The target was an HTH lacI-type domain-containing protein.

Target sequence: MKGPDRPGAGLNTRTRATLADVARHAGVSPVTVSRAIRHPEMVSEELRKRIDDAVLKLNYIPNHLASALASTRTHIVGVIVPSLTNGVFDDYLGAIQDVLNPAGIQVLVLNVRYSESEEEKAIETLMGYHPEAMIVAGVDQTERSRQLLRNSGIPVVQTMDITESPIDLNIGLNHDEAGAAAVRFLHAQGHRRIAHLTARADPRARRRHAGYQRQMDAFGLSTKGLVGASPRPSDVAMGGELFAQILADVPEVSAVFTCNDDLALGTLFECQRRGIRVPEDVAIIGFNDLDFCTAAVPPLTSVSTERREMGTWAARSILELIRGGGKRPRQPTVDVGFSIKARGSTAAIETRSRAKRPRAKA

Starting binder sequence: MEIIWLNKDPEELLKFAKKVIKIVQEVQKADKEALAEEAKELKGSSPEIRKKFRKDLKELIEDNKKELEEVLELFVQSYRYQKRRS

The predicted pose of the binder on its target:
Amino acid sequence: MKGPDRPGAGLNTRTRATLADVARHAGVSPVTVSRAIRHPEMVSEELRKRIDDAVLKLNYIPNHLASALASTRTHIVGVIVPSLTNGVFDDYLGAIQDVLNPAGIQVLVLNVRYSESEEEKAIETLMGYHPEAMIVAGVDQTERSRQLLRNSGIPVVQTMDITESPIDLNIGLNHDEAGAAAVRFLHAQGHRRIAHLTARADPRARRRHAGYQRQMDAFGLSTKGLVGASPRPSDVAMGGELFAQILADVPEVSAVFTCNDDLALGTLFECQRRGIRVPEDVAIIGFNDLDFCTAAVPPLTSVSTERREMGTWAARSILELIRGGGKRPRQPTVDVGFSIKARGSTAAIETRSRAKRPRAKA
Amino acid sequence: MEIIWLNKDPEELLKFAKKVIKIVQEVQKADKEALAEEAKELKGSSPEIRKKFRKDLKELIEDNKKELEEVLELFVQSYRYQKRRS
Repeated sequence: MKGPDRPGAGLNTRTRATLADVARHAGVSPVTVSRAIRHPEMVSEELRKRIDDAVLKLNYIPNHLASALASTRTHIVGVIVPSLTNGVFDDYLGAIQDVLNPAGIQVLVLNVRYSESEEEKAIETLMGYHPEAMIVAGVDQTERSRQLLRNSGIPVVQTMDITESPIDLNIGLNHDEAGAAAVRFLHAQGHRRIAHLTARADPRARRRHAGYQRQMDAFGLSTKGLVGASPRPSDVAMGGELFAQILADVPEVSAVFTCNDDLALGTLFECQRRGIRVPEDVAIIGFNDLDFCTAAVPPLTSVSTERREMGTWAARSILELIRGGGKRPRQPTVDVGFSIKARGSTAAIETRSRAKRPRAKA
Repeated sequence: MEIIWLNKDPEELLKFAKKVIKIVQEVQKADKEALAEEAKELKGSSPEIRKKFRKDLKELIEDNKKELEEVLELFVQSYRYQKRRS
């Protein structure tokens, strides 16, 4: 809180408060202040209160990085993501950066690695740098995290999913509906024995699975033996493993919807190893529309999540609130939607009056 | 926990890092100087008081070193992340 002018200007310099300044104000030695900051349990409650009062009055910032950021008048928006190695977040973060950096706002990103406890810590850490706003991926924060964000007094945008109970603003897509849409797409192409492969039951993946199940039920189609699931984080190899399991149980499977593109690519490789033709024998649709989908052979159909638009909209909403004097919208939730990028890994199943129906041997 | 600054321009990231690191070092130096002046005033104090003071000073120096290493690592991680995306 460095105001330009205040009464008592002889007491108010516009420079960074130092350890010595706190000591002088609190009536103690510099080493005592240092000890109280490092080991607050080693000083009396009365002494700690005097030092805390001095810290507050002088706007002393014990964290030297935070002090440096304040000194340089660095404007920060904090962004929390579950991964920095998942390509989904590269486009998303790039879009946020493209909006905020030209406005003189630095973007500080914390990777919480799909961990709720790491997310709580990340929020506390970012708050220590006094960000002007926060953008957090997901809508499934713990109550502790929700309280930290709600009580922060700064704009908050939850992304990547949709909620009826946003902390502040919400900009995302409906994962349940996306799962259902993938099934409808395959069904419209004539597929009836449609498998789903899923891994690590994070909330968004669970919602896509729920959408698959709901739509299969609506069509009156059995899912017995058609769901391959693993509790482990997904990778490409897992896609082949889960698809092999499906084939053992339901050799007549004609299409596969995977919870992400890694599993789709693994399914494609397993089909290739087995001489199963894609899309002619088995159609494959993934999720996220990662760059490799267009390079696969055949190119992979995938559900695009509009992640650049999501990042842009989140960042523009933040910028409007912190710089534009804007008001919060009456509708706090924005659904950016999704689209199916149809490619060579899916095709309409042939209507057969005379066509030979292939039957895979077990 | 992995922390990164997003900046598409490596030269701007480097300029920002140098500026921040310089200020961190300046604040750390000011803190050490405050304790060094206090040390002069403790001449003639009991050996026990001087020993406790030296322990506190050692902890400050060690914490400052660790903090600077963490700040440097933050900017190294940020640079590496940006390089992989470019």

All structures and binding effects described here were computed, and none was observed experimentally.

The first candidate carried K19S, V20W and K52W, and computed binding went down sharply. In the starting binder, K19 had rested against target T72, V20 had grazed target L65, A68 and L69, and K52 had sat near the like-charged target R35. The candidate could not be placed reliably, so the loss had no clear structural explanation. The starting binder remained the current lead.

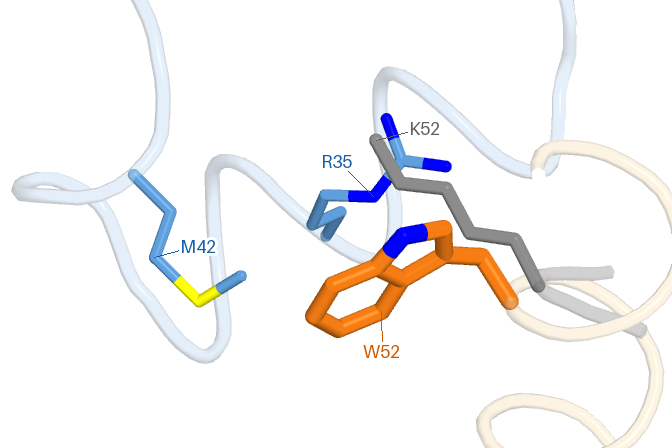
K52W near target R35 and M42, with the candidate overlaid on the earlier pose, the old side chain gray, the new one orange and target residues blue. Dashes in these pictures mark polar contacts in a single prediction; the discussion ignores those that don't recur across predictions.

With N7D, E38L, E67D and Y81F, computed binding fell steeply. D7 gained hydrogen bonds to target Q97, N101 and V107, and D67 formed a salt bridge with target R38. However, the binder lost hydrogen bonds from E38 to target S29 and V31, from E67 and D31 to target H64, and from Y81 to target D90. These losses probably outweighed the gains, and the candidate was dropped.

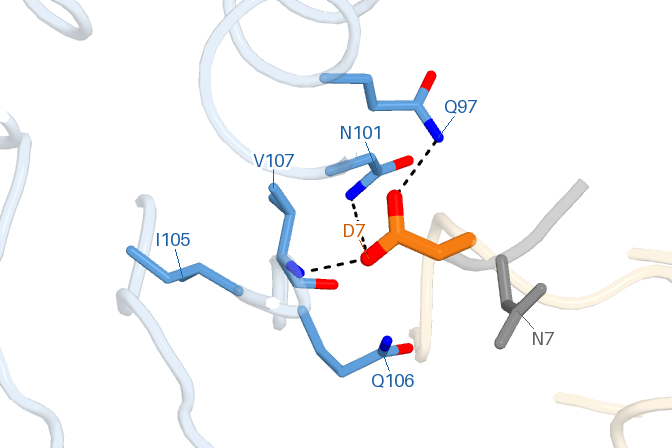
N7D beside target Q97, N101, Q106 and V107.

Combining F16S, E26Q and D31T also sent computed binding far down. Binder F16 had lain against target L69 and T74, and D31 had touched target L19 and hydrogen-bonded to H64, whereas E26 was peripheral. Removing the ring or the carboxylate may have been costly, but no dependable pose emerged to test this. The current lead stood.

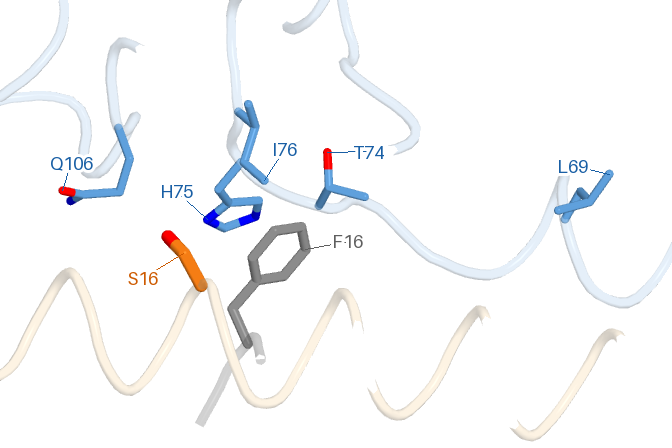
F16S near target L69, T74 and I76.

The substitutions N7K, L35A, E38R and L60A produced a large drop in computed binding. Binder L35 and E38 had engaged target S29, P30 and V31 between them, and neither replacement kept a stable contact. Alanine has little reach, and arginine may suit a site near target R35 poorly. K7 found a hydrogen bond to target Q106, but the binder moved and its K8 lost a salt bridge with target D98. Nothing was retained.

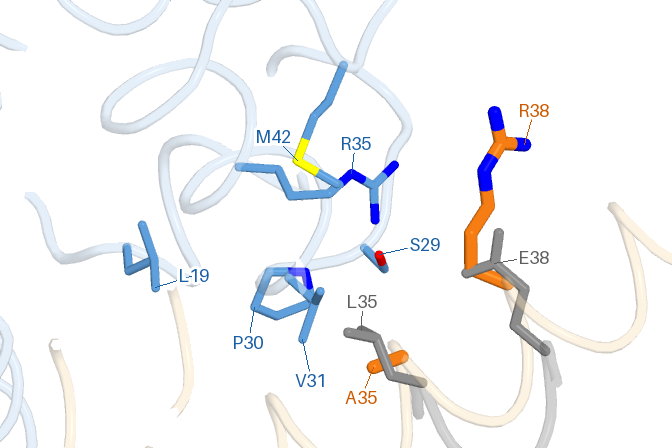
E38R and L35A near target S29, P30, V31 and R35.

Computed binding went down markedly with W5F, I23T, L35E and N64H. Binder F5 kept target I76, Q106 and L108 but lost L69, and T23 still reached target A68. E35 and H64 made no lasting contact, and the binder settled differently. A charge in place of the leucine facing target P30 and V31 was one plausible cause, and the set was discarded.

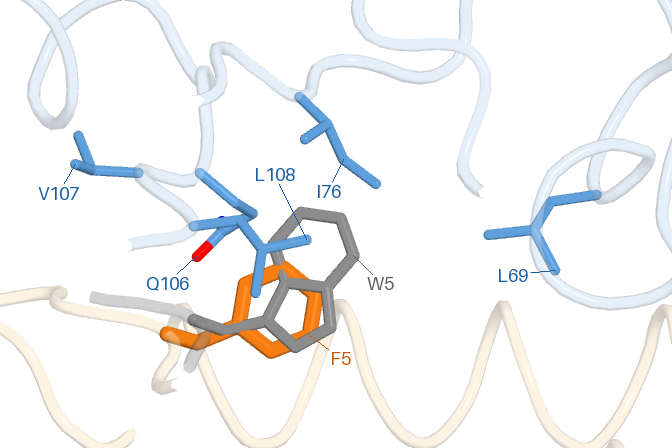
W5F beside target L69, I76, Q106 and L108.

The candidate bearing N7L, Q28M and E70Q left computed binding essentially unchanged. Binder L7, like the asparagine, only brushed target Q97 and Q106. M28 made fuller contact with target H64, and position 70 stayed clear of the target. These marginal positions appeared tolerant, and the current lead was kept.

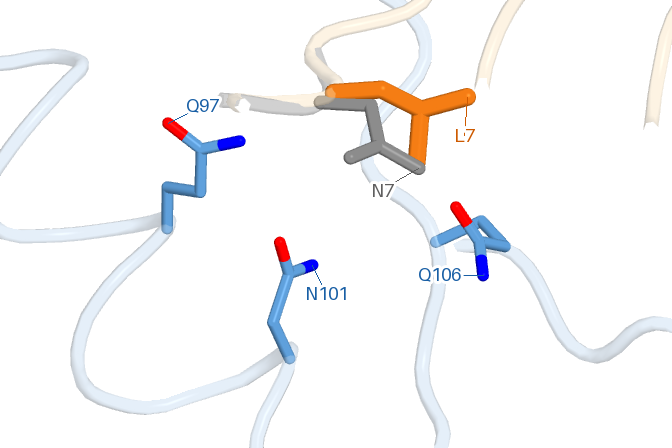
N7L near target Q97, N101 and Q106.

For I3Q, F16N, L35M and L74K, computed binding went far down. Binder I3 had lain against target L108 and L110, F16 against L69 and T74, and L35 against P30 and V31, while L74 had skimmed L65. Three substitutions put polar groups beside largely nonpolar surface, which might explain the loss, although the pose was too uncertain to confirm it. None was adopted.

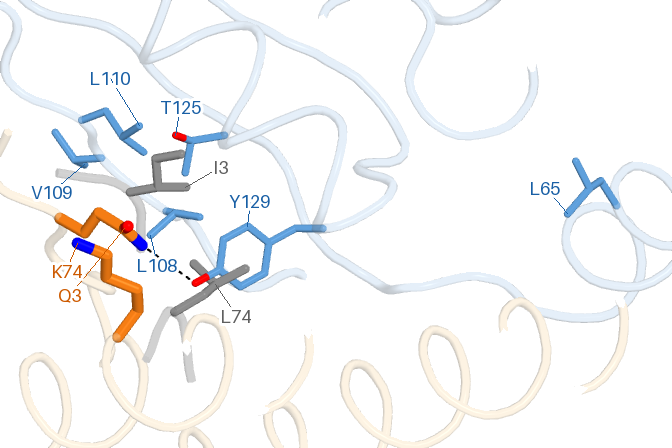
I3Q and L74K near target L65, L108, L110 and Y129.

Introducing I4V, K8P, L60F and N64S lowered computed binding substantially. Binder V4 preserved the backbone pairing with target V109 but no longer reached target L84. P8 gave up the salt bridge with target D98, and nearby L6 lost its backbone hydrogen bond to target Q97. F60 gained contact with target H64, which apparently could not offset the losses around the binder's strand. The current lead was unchanged.

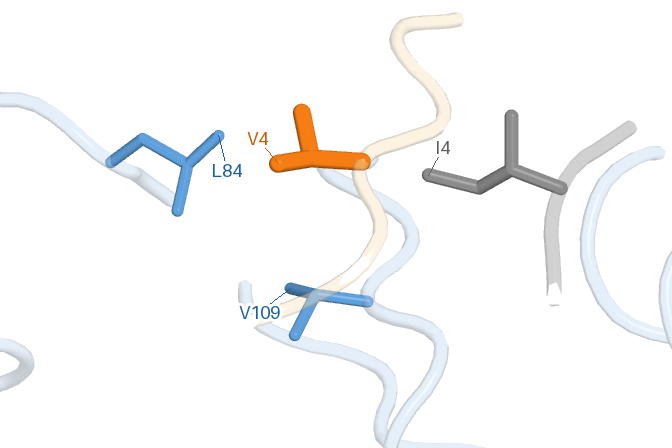
I4V beside target L84 and V109, with the earlier binder overlaid on the new pose.

With I3L, E59N and V71T, computed binding went down, though less steeply. Binder L3 kept target L108 and L110 and added Y129. N59 lost the hydrogen bond to target H39, and the more polar T71 only grazed target L65. The weakened contacts along the binder's second helix were the likelier cause, and the candidate was set aside.

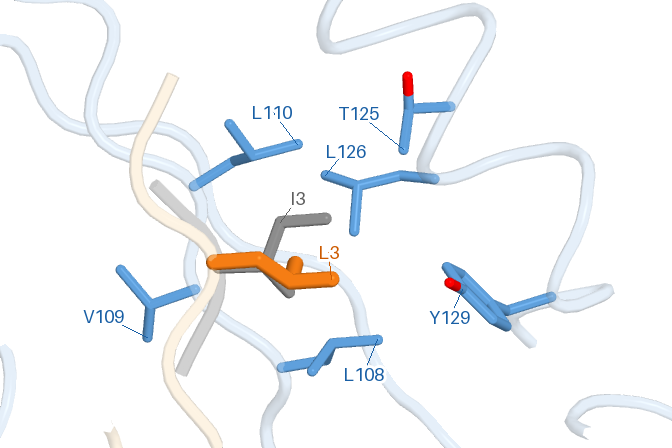
I3L beside target L108, L110 and Y129.

N7M, V27L and L60F together raised computed binding. The longer binder L27 retained target R16 and H64 and also reached S67, while M7 and F60 touched the target only lightly. Elsewhere, binder W5 gained target T74 and L35 gained target L19. Fuller packing may have helped, but no substitution was tested alone. This candidate became the current lead, carrying all three forward.

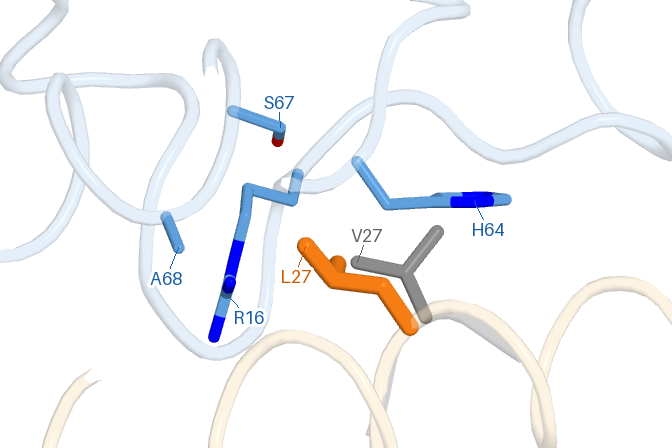
V27L beside target R16, H64 and S67.

On that background, I4A, W5K, L35W and K52D drove computed binding sharply down. Binder A4 lost both target L84 and the backbone pairing with V109, and K5 lost all the tryptophan's contacts, including target L69, I76 and L108. W35 kept target L19 and V31 but not P30, and D52 formed no salt bridge with target R35. The binder was displaced, suggesting that its strand needed nonpolar side chains to stay seated. The current lead was retained.

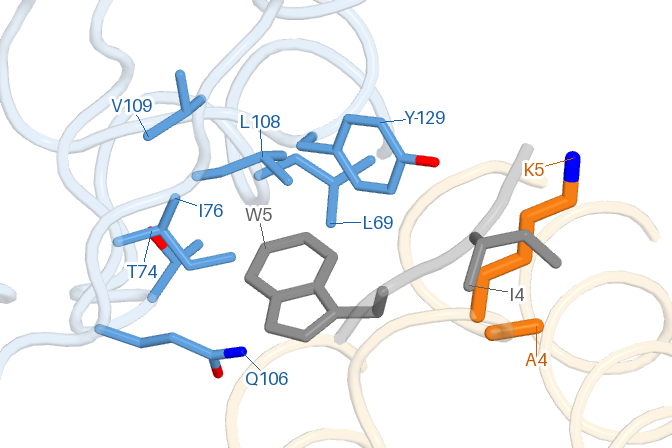
W5K and I4A near target L69, I76, L108 and V109.

Computed binding held about level with I23T, K52Q and L57F. Binder T23 kept target A68 and added T72, while position 57 stayed out of the interface. Q52 removed the like charge beside target R35 without evident benefit, suggesting that this repulsion cost little. The substitutions were not carried forward.

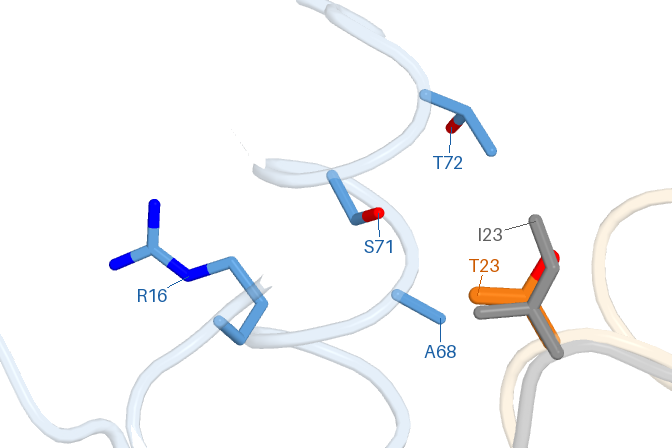
I23T beside target A68 and T72.

L27T, K52E, F60L and L74V likewise made little difference to computed binding. Binder T27 kept only a glancing contact with target H64, L60 remained marginal, and E52 and V74 did not engage the target. New contacts from binder M1, I4 and M7 may have compensated. The result cautioned against crediting the earlier gain to L27 or F60 alone, and the current lead stayed.

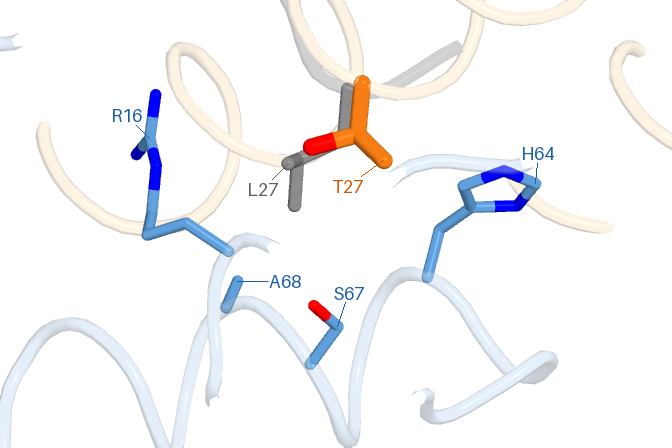
L27T near target R16, H64, S67 and A68.

The candidate with W5F, A36E, L42I and L74I saw computed binding go up. Binder F5 touched target L69 and L108, a smaller footprint than tryptophan's. E36 and I42 made no stable contact, and I74 brushed target L65 and Y129. Elsewhere, binder I4 gained side-chain contact with target V109, while R84 and R85 hydrogen-bonded to the target L84 backbone and Q97, respectively. These indirect changes may have contributed, but the contacts did not single out a cause. W5F had also appeared in a much poorer candidate, so it did not guarantee a gain. All four substitutions entered the new current lead.

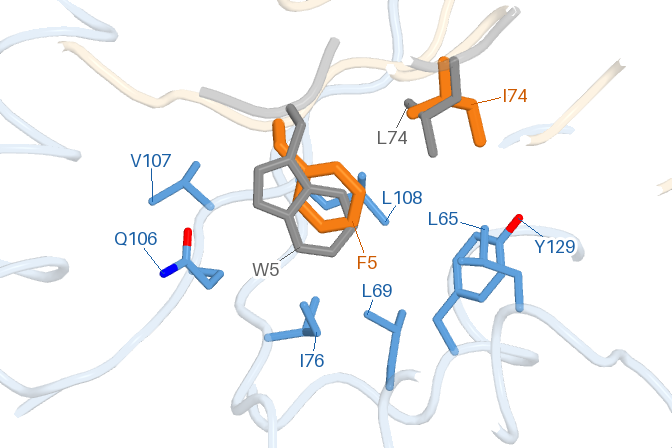
W5F and L74I near target L65, L69, L108 and Y129.

After F5I, D31S and D63K, computed binding dropped heavily. Binder I5 kept target L108 but lost L69. S31 lost the aspartate's hydrogen bonds to target Y60, H64 and the L19 backbone, and K63 placed a positive charge where a salt bridge with target R38 had been. Any of these losses could have mattered, and the candidate was not kept.

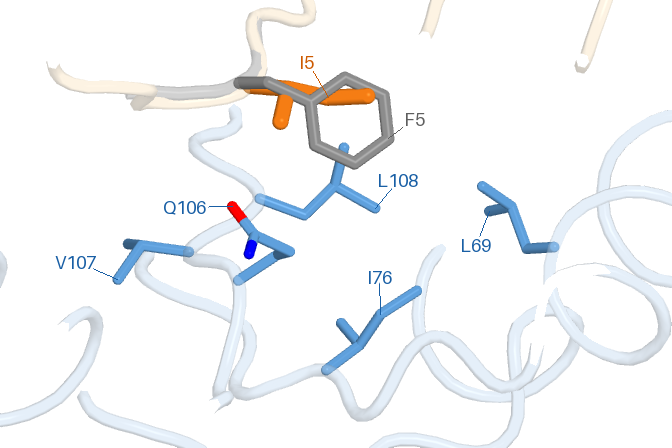
F5I near target L69, I76 and L108.

The best design overall, with higher computed binding than the start and a confidently predicted interface, carried W5F, N7M, V27L, A36E, L42I, L60F and L74I.

Final binder sequence: MEIIFLMKDPEELLKFAKKVIKIVQELQKADKEALEEEAKEIKGSSPEIRKKFRKDLKEFIEDNKKELEEVLEIFVQSYRYQKRRS

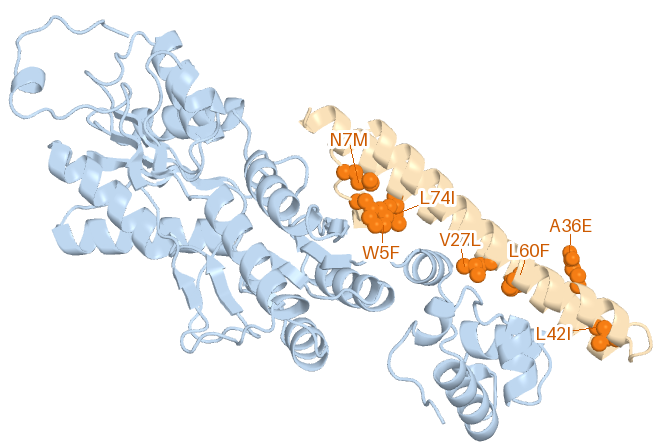
The final complex, with the target pale blue, the binder pale orange and side chains differing from the start as orange spheres.

Because substitutions always came in groups, preferences at single positions remained inferences. The predictions favored a binder strand paired with target V107, V109 and N111, with sizable aliphatic side chains at binder positions 3, 4 and 6 facing target L108, L110, L84 and L93. They favored an aromatic ring at position 5 against target L69 and L108, together with F16 near target T74 and L35 against target L19, P30 and V31.

The favored polar contacts came largely from binder acids: D31 with target Y60 and H64, E38 with S29 and V31, D56 with R35, E59 with H39, D63 with R38 and E67 with H64. Binder K8 and Y81 complemented target D98 and D90. Positions 7, 23, 27, 52 and 60 accepted some variation. The predictions disfavored candidates that shrank binder I4, put polar residues at 3, 5 or 16, replaced L35, or removed or reversed the charge at 31, 38 or 63.